Substitutions in a nanobody designed against a Bacteroidota toxin

Target, a toxin from Bacteroidota (possibly a single domain): MPKYDFLISIKAKEDLQRIWEYTFENWSENQADDYYLSIVNKIEQICDHPFSGIDCDFIRAGYRKAWIKSHVIFYRLASNHTIEIIRILHQKQDVNPDLFL

Starting nanobody, numbered sequentially along the chain: QVQLVESGGGLVQPGGSLRLSCVASGFTVSDYDMNWFRQAPGKEREFVAGVLGLIDKTYYADSVKGRFTVSRDDAKNTVYLQMNSLKPEDTGVYYCKRERPLRPDGLWGQGTQVTVSS

Here is the predicted structure of the unmutated complex.
């Protein structure tokens, strides 16, 4: 099966930017870079196994989630062997459908 | 059709400035890492500067830090390289490259010539 490509939503880019900045401010640039790369690596793993995430139909039909360190990547399968990264939220954040509007 | 087109090169005296543009079509530049490379005559291509696609972080080769600035204009789907305080050793063909972390399938532009000479 060909490897999926990915697209990342504007909100997910903002999420990722905030994660990098927070890690940089509280630890170091090296740790922020490492955490960023671990999230990117997890996105690539999802591209290899698009159905490996857990169904989040309670949010919206077709949404899935996967964990990386202290965060949860929310994504969906789009057409043309592509996944869309919707949000990257802290694992302690309460999740409700309004976060995905 | 996916492509990258560089422009803005030319002949400039030492100490001068140039702004290179890399216009992308067929994809969104902010979804990818966008990197500038250069190749001097008789040498291998070398990394110059780049911007990550997923977050706003730029990287520079030591030889250009403080003199070059990479930026991205998402509305024009364009990446820029502002080159200041140019030196003769900056002479070469400058290429824009689209990349993804952890994937080997980069896309090159055709290049634009930069010549720094008295």
């Amino acid at each position: 099966m060909p490897k999926y490509d990915f697209l990342i939503s504007i909100k997910a880019k903002e999420d990722l930017q905030r994660i990098w900045e927070y890690t940089f401010e509280n630890w170091s640039e090296n740790q922020a870079d490492d955490y960023y790369l671990s999230i990117v690596n997890k996105i690539e793993q999802i591209c290899d196994h698009p159905f490996s995430g857990i169904d989040c139909d309670f949010i919206r039909a077709g949404y899935r989630k996967a964990w990386i360190k202290s965060h949860v990547i929310f994504y969906r399968l789009a057409s043309n062997h592509t996944i869309e990264i919707i949000r990257i939220l802290h694992q302690k954040q309460d999740v409700n459908p309004d976060l995905f509007l | 059709q996916v492509q990258l087109v560089e422009s803005g090169g030319g002949l400039v005296q030492p100490g001068g400035s140039l702004r290179l543009s890399c216009v992308a079509s067929g994809f969104t530049v902010s979804d990818y890492d966008m990197n500038w490379f250069r190749q001097a005559p008789g040498k291998e291509r070398e990394f110059v500067a780049g911007v990550l696609g997923l977050i706003d972080k730029t990287y520079y080769a030591d030889s250009v830090k403080g003199r070059f600035t990479v930026s991205r204009d998402d509305a024009k789907n364009t990446v820029y390289l502002q080159m200041n305080s140019l030196k003769p050793e900056d002479t070469g063909v400058y290429y824009c490259k689209r990349e993804r972390p952890l994937r080997p399938d980069g896309l090159w532009g055709q290049g634009t010539q930069v010549t720094v000479s008295s």

All structures and binding effects described here were computed, not measured.

Mutant 1. R103I replaced a CDR3 arginine that formed salt bridges with target D5 and E44, hydrogen-bonded to the Y4 backbone and lay against K3 despite their like charges. Relative to the starting design, the initial reference, it was predicted to be harmful. The mutant could not be placed reliably on the toxin, probably because isoleucine offers no charge to the acidic residues.

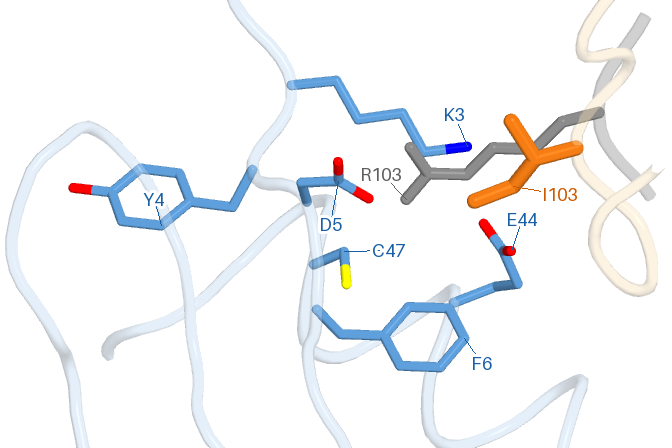
R103I near target K3, Y4, D5 and E44, with the old side chain gray, the new one orange and target residues blue. Only one of the repeated predictions is pictured each time, with dashes for its possible hydrogen bonds; the text counts only contacts that most of the models share.

Mutant 2. I55W enlarged a CDR2 residue that nestled among target L16, Q17, W20 and Y36. The prediction was that this would be harmful. No dependable binding mode emerged, suggesting that this largely hydrophobic site had too little room for an indole ring.

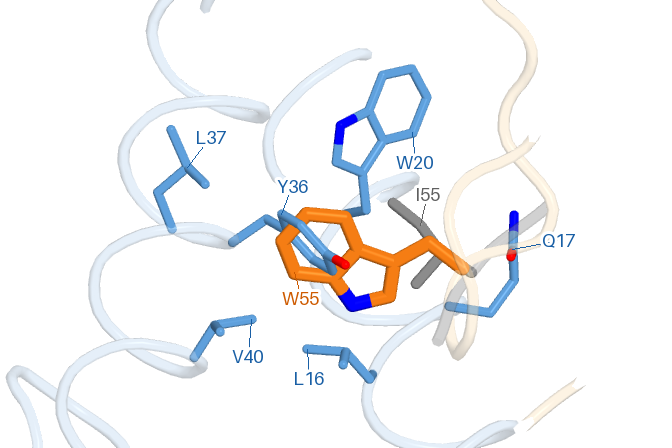
I55W, overlaid on the reference pose, near target L16, Q17, W20 and Y36.

Mutant 3. R100L and P101S were combined in CDR3. R100 had paired with target D5 and contacted F6, including a backbone hydrogen bond, while P101 had touched target V40. Together the substitutions were predicted to be harmful. The pose was uncertain; losing the charge, the nonpolar contact or both could have been responsible.

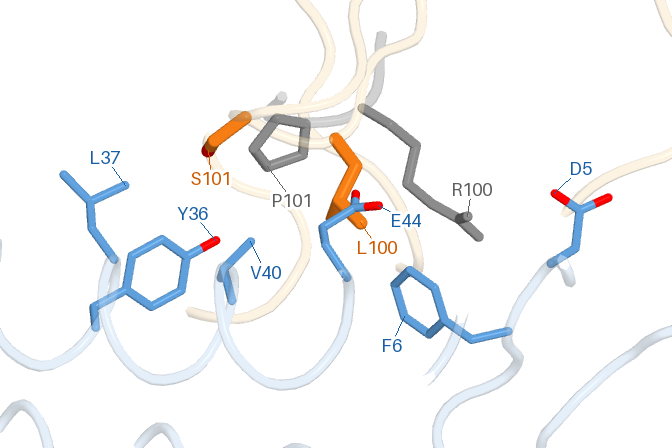
R100L and P101S near target D5, F6, V40 and E44.

Mutant 4. D31Y exchanged a CDR1 aspartate that formed a salt bridge with target K13. It was predicted to be helpful and became the reference. Y31 lay along target strand residues F6, L7 and I8 and hydrogen-bonded to the I8 backbone, which apparently outweighed the ion pair. Elsewhere, binder G53 gained a backbone hydrogen bond to target Y36, and binder R100 a salt bridge to target E44. Binder S30, L54 and K57 lost their respective backbone hydrogen bond to target K13, contact with Y36 and salt bridge to D33.

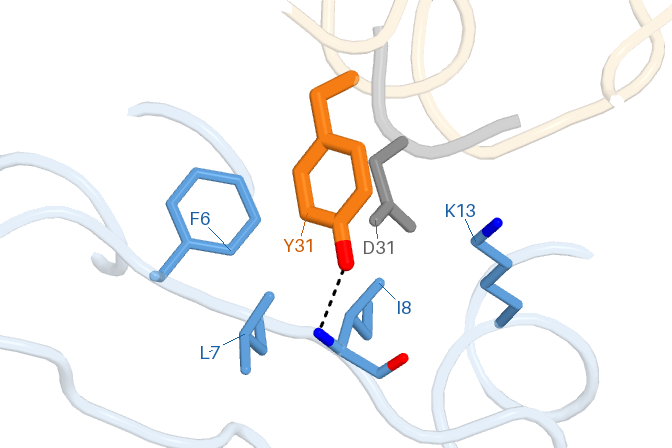
D31Y near target F6, L7, I8 and K13.

Mutant 5. Y31H and I55Y altered both the tyrosine covering target F6, L7 and I8 and the isoleucine among target L16, Q17, W20 and Y36. The pair was predicted to be very harmful, and no reliable complex was obtained. Crowding at binder position 55 would agree with mutant 2, but the histidine may also have contributed.

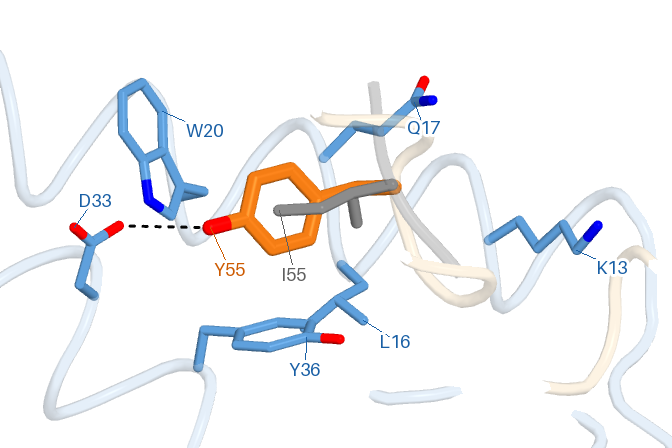
I55Y near target L16, Q17, W20 and Y36.

Mutant 6. K57R substituted a CDR2 lysine that rested against target W20 and E29 and formed a salt bridge with the latter. A strongly helpful effect was predicted, making this mutant the reference. R57 kept those interactions and restored the salt bridge to target D33. Its broad, flat guanidinium group was probably better able to span the carboxylates while lying beside the tryptophan.

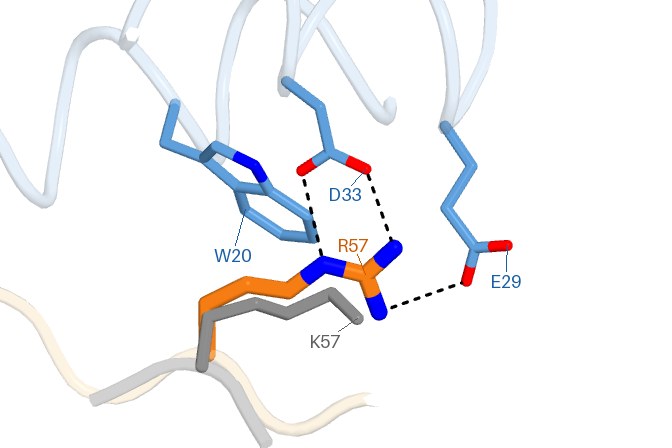
K57R near target W20, E29 and D33.

Mutant 7. L52A shortened a CDR2 leucine in contact with target Y36. This was predicted to be harmful. A52 still touched Y36, but presumably covered less of its ring. In CDR3, L102 gained contact with target E44, while R103 lost a salt bridge that it made to target D48 in the reference.

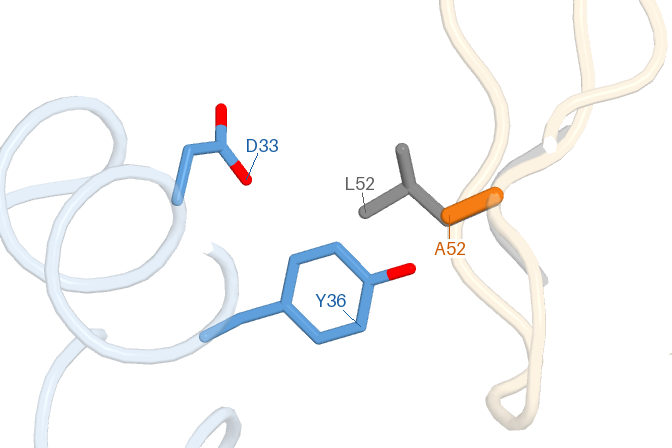
L52A near target D33 and Y36.

Mutant 8. G53H added a side chain to the CDR2 glycine whose backbone hydrogen-bonded to target Y36. The predicted effect was severely harmful. The nanobody had no well-defined placement, perhaps because the loop needed glycine's small size or backbone freedom to approach the tyrosine so closely.

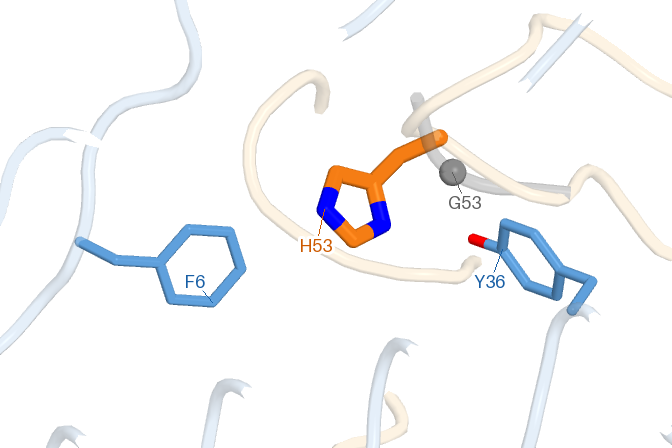
G53H near target F6 and Y36.

Mutant 9. Y31R replaced the CDR1 ring that contacted target F6, L7 and I8 and bonded to the I8 backbone. It was predicted to be highly harmful. R31 contacted F6, hydrogen-bonded to its backbone and paired with target D5, while binder R100 lost its own bridge to D5. The new arginine thus seemed merely to take over an existing partner, at the cost of L7 and I8.

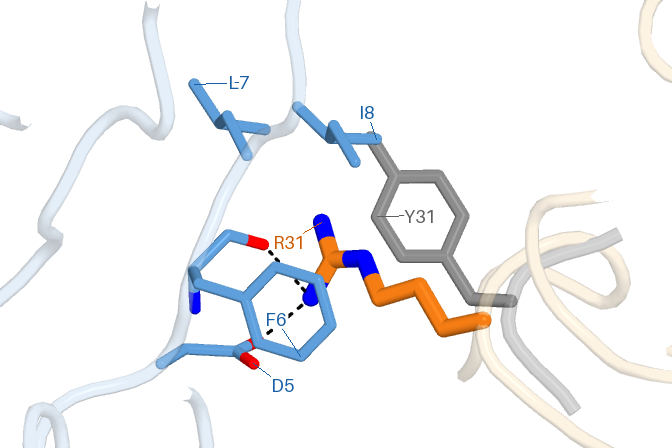
Y31R near target D5, F6, L7 and I8.

Mutant 10. P101V and L102G changed adjacent CDR3 residues, the proline touching target L37 and V40 and the leucine touching target N41. Predicted to be helpful, the combination was carried forward as the reference. V101 retained the proline's partners, and the G102 backbone hydrogen-bonded to target K3. Binder R103 gave up target D48 but regained its contact with K3, hydrogen bond to the Y4 backbone and salt bridge to D5. A more flexible loop may have settled better against the toxin, although neither substitution was tested alone.

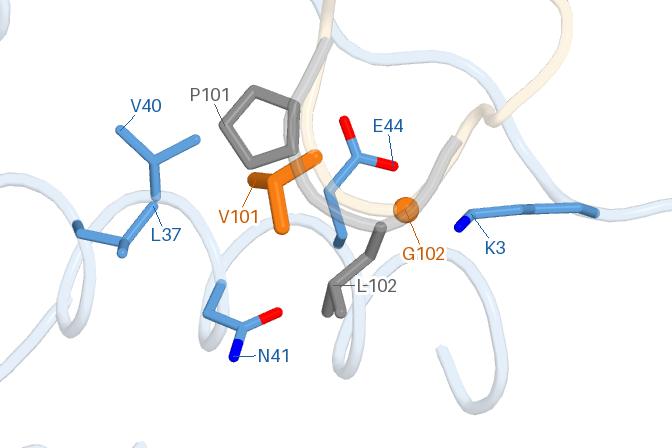
P101V and L102G near target K3, L37, V40 and N41.

Mutant 11. R100Y removed the CDR3 arginine that bridged target D5 and E44. The substitution was predicted to be very harmful and left the binding mode unresolved. As in mutant 3, an uncharged residue occupied this position, suggesting that the acidic patch called for a cation.

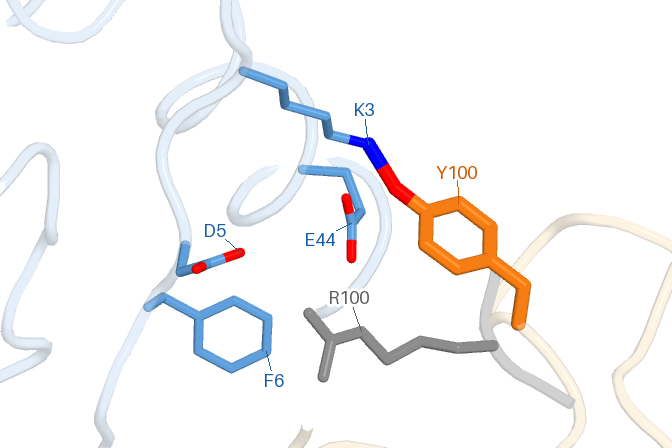
R100Y near target D5, F6 and E44.

Mutant 12. L52W and G102R enlarged the CDR2 leucine beside target Y36 and the CDR3 glycine bonded to target K3. Their joint effect was predicted to be harmful. W52 reached target D33, Y36 and L37, while R102 kept the backbone bond, touched target E44 and Q45 and paired with D48. Binder V101 lost contact with target L37. The added contacts did not explain the result, which could not be assigned to either substitution.

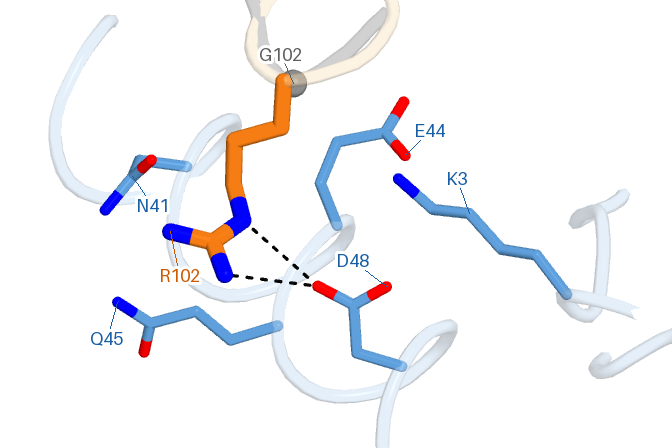
G102R near target K3, E44, Q45 and D48.

Mutant 13. L54H replaced a CDR2 leucine seated against target F6, I8 and L16. A markedly harmful effect was predicted. H54 retained only F6, and the polar imidazole was probably a poor match for this hydrophobic patch between strand and helix.

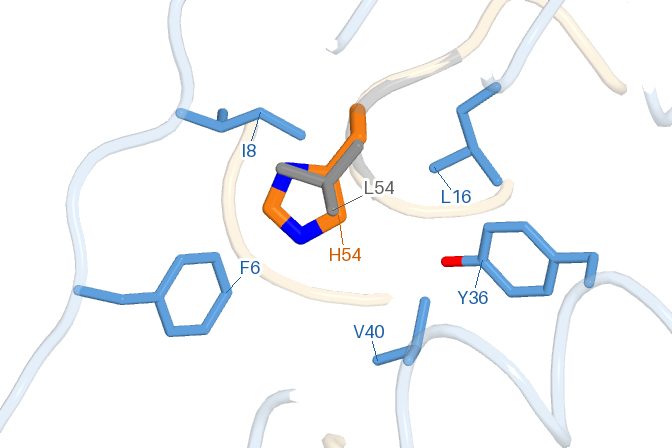
L54H near target F6, I8 and L16.

Mutant 14. D56G removed the side chain of a CDR2 residue whose backbone hydrogen-bonded to target Q17. This was predicted to be harmful. G56 made no persistent contact with the toxin. Binder L54 now touched target Y36 and took over the backbone hydrogen bond from G53, while binder R57 lay against target D33. Aspartate may therefore have helped to hold the loop's shape.

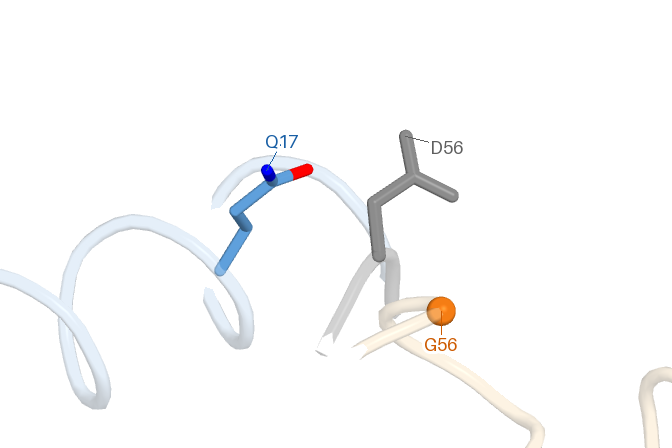
D56G near target Q17.

Mutant 15. L52P put proline in place of the CDR2 leucine adjoining target Y36. The prediction was for a strongly harmful change. P52 still touched Y36, and binder Y59 gained contact and a hydrogen bond with target D33. These contacts did not account for the outcome, but proline may have strained the backbone leading into G53.

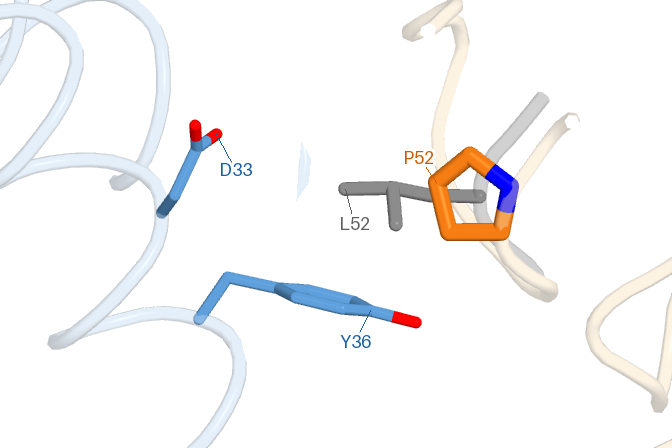
L52P near target D33 and Y36.

Mutant 16. Y31I substituted a branched aliphatic residue for the CDR1 tyrosine that lay along target F6, L7 and I8. It was predicted to be harmful. I31 touched only F6, and a new salt bridge between binder D74 and target K13 did not compensate. Hydrophobicity alone seemed insufficient without tyrosine's reach and its hydrogen bond to the target backbone.

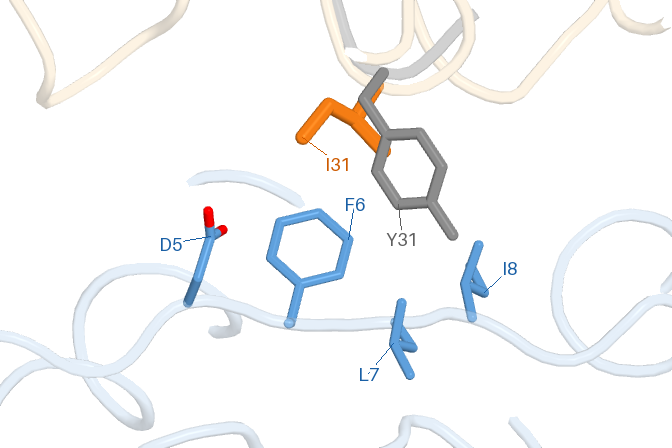
Y31I near target F6, L7 and I8.

Mutant 17. R57F replaced the CDR2 arginine that lay beside target W20 and paired with E29 and D33. This was predicted to be severely harmful, and the complex could not be modelled with confidence. Phenylalanine might suit the tryptophan, but it could not engage the carboxylates as arginine or, less fully, lysine had.

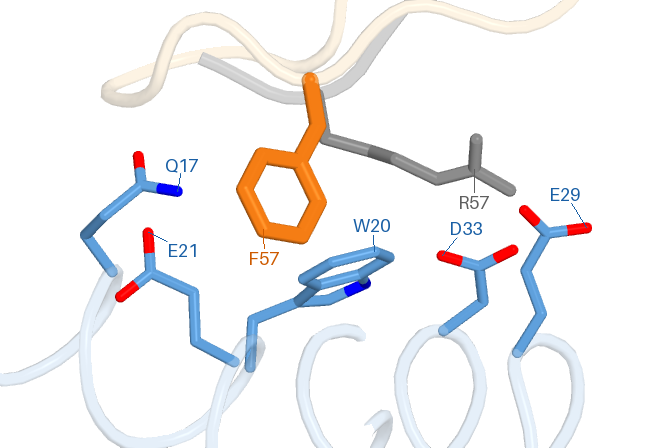
R57F, overlaid on the reference pose, near target W20, E29 and D33.

Mutant 18. Y31D restored the original CDR1 residue in place of the tyrosine contacting target F6, L7 and I8. The reversion was predicted to be harmful. D31 again paired with target K13, and binder S30 hydrogen-bonded to that lysine, but binder R100 lost its bridge to target E44. As in mutant 4, covering the strand appeared more valuable than pairing with the lysine.

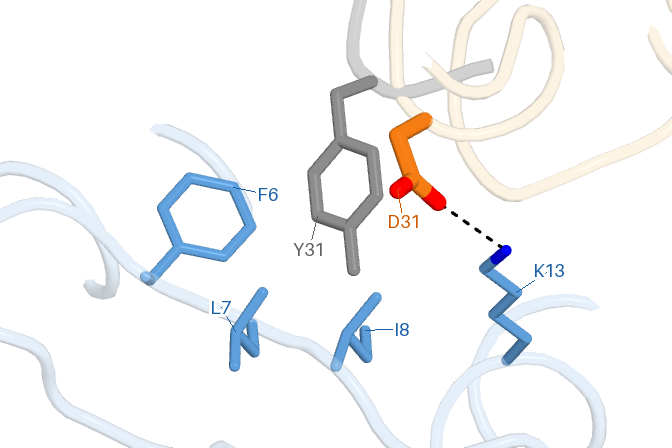
Y31D near target F6, L7, I8 and K13.

The best design overall was mutant 10, carrying D31Y, K57R, P101V and L102G. Its interface was modelled with confidence, and it was predicted to bind far better than the starting nanobody.

Final sequence: QVQLVESGGGLVQPGGSLRLSCVASGFTVSYYDMNWFRQAPGKEREFVAGVLGLIDRTYYADSVKGRFTVSRDDAKNTVYLQMNSLKPEDTGVYYCKRERVGRPDGLWGQGTQVTVSS

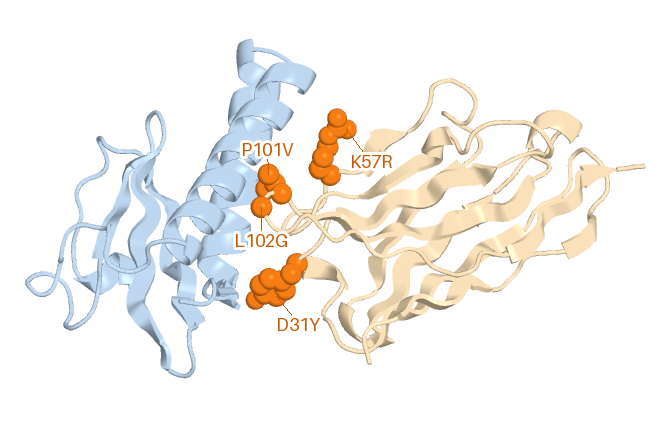
The final complex, with the target pale blue, the binder pale orange and side chains that differ from the start shown as orange spheres.

For this toxin, the predictions favored a hydrophobic center flanked by arginines. In the center, binder L54 covered target F6, I8 and L16, binder I55 fitted among target L16, Q17, W20 and Y36, and binder Y31 combined ring contact along the strand with a hydrogen bond to the target I8 backbone. On one flank, target W20, E29 and D33 favored arginine at binder position 57; on the other, target D5 and E44 favored arginines at 100 and 103. Binder L52, G53 and D56 were best retained, and V101 with G102 was favored as a pair, placing a nonpolar side chain against target L37 and V40 and the loop backbone against K3.

The predictions argued against neutralizing those arginines, introducing bulky rings at binder position 53 or 55, and placing a polar ring at 54, proline at 52 or a charged residue at 31. New contacts did not by themselves improve predicted binding, particularly when they displaced existing ones.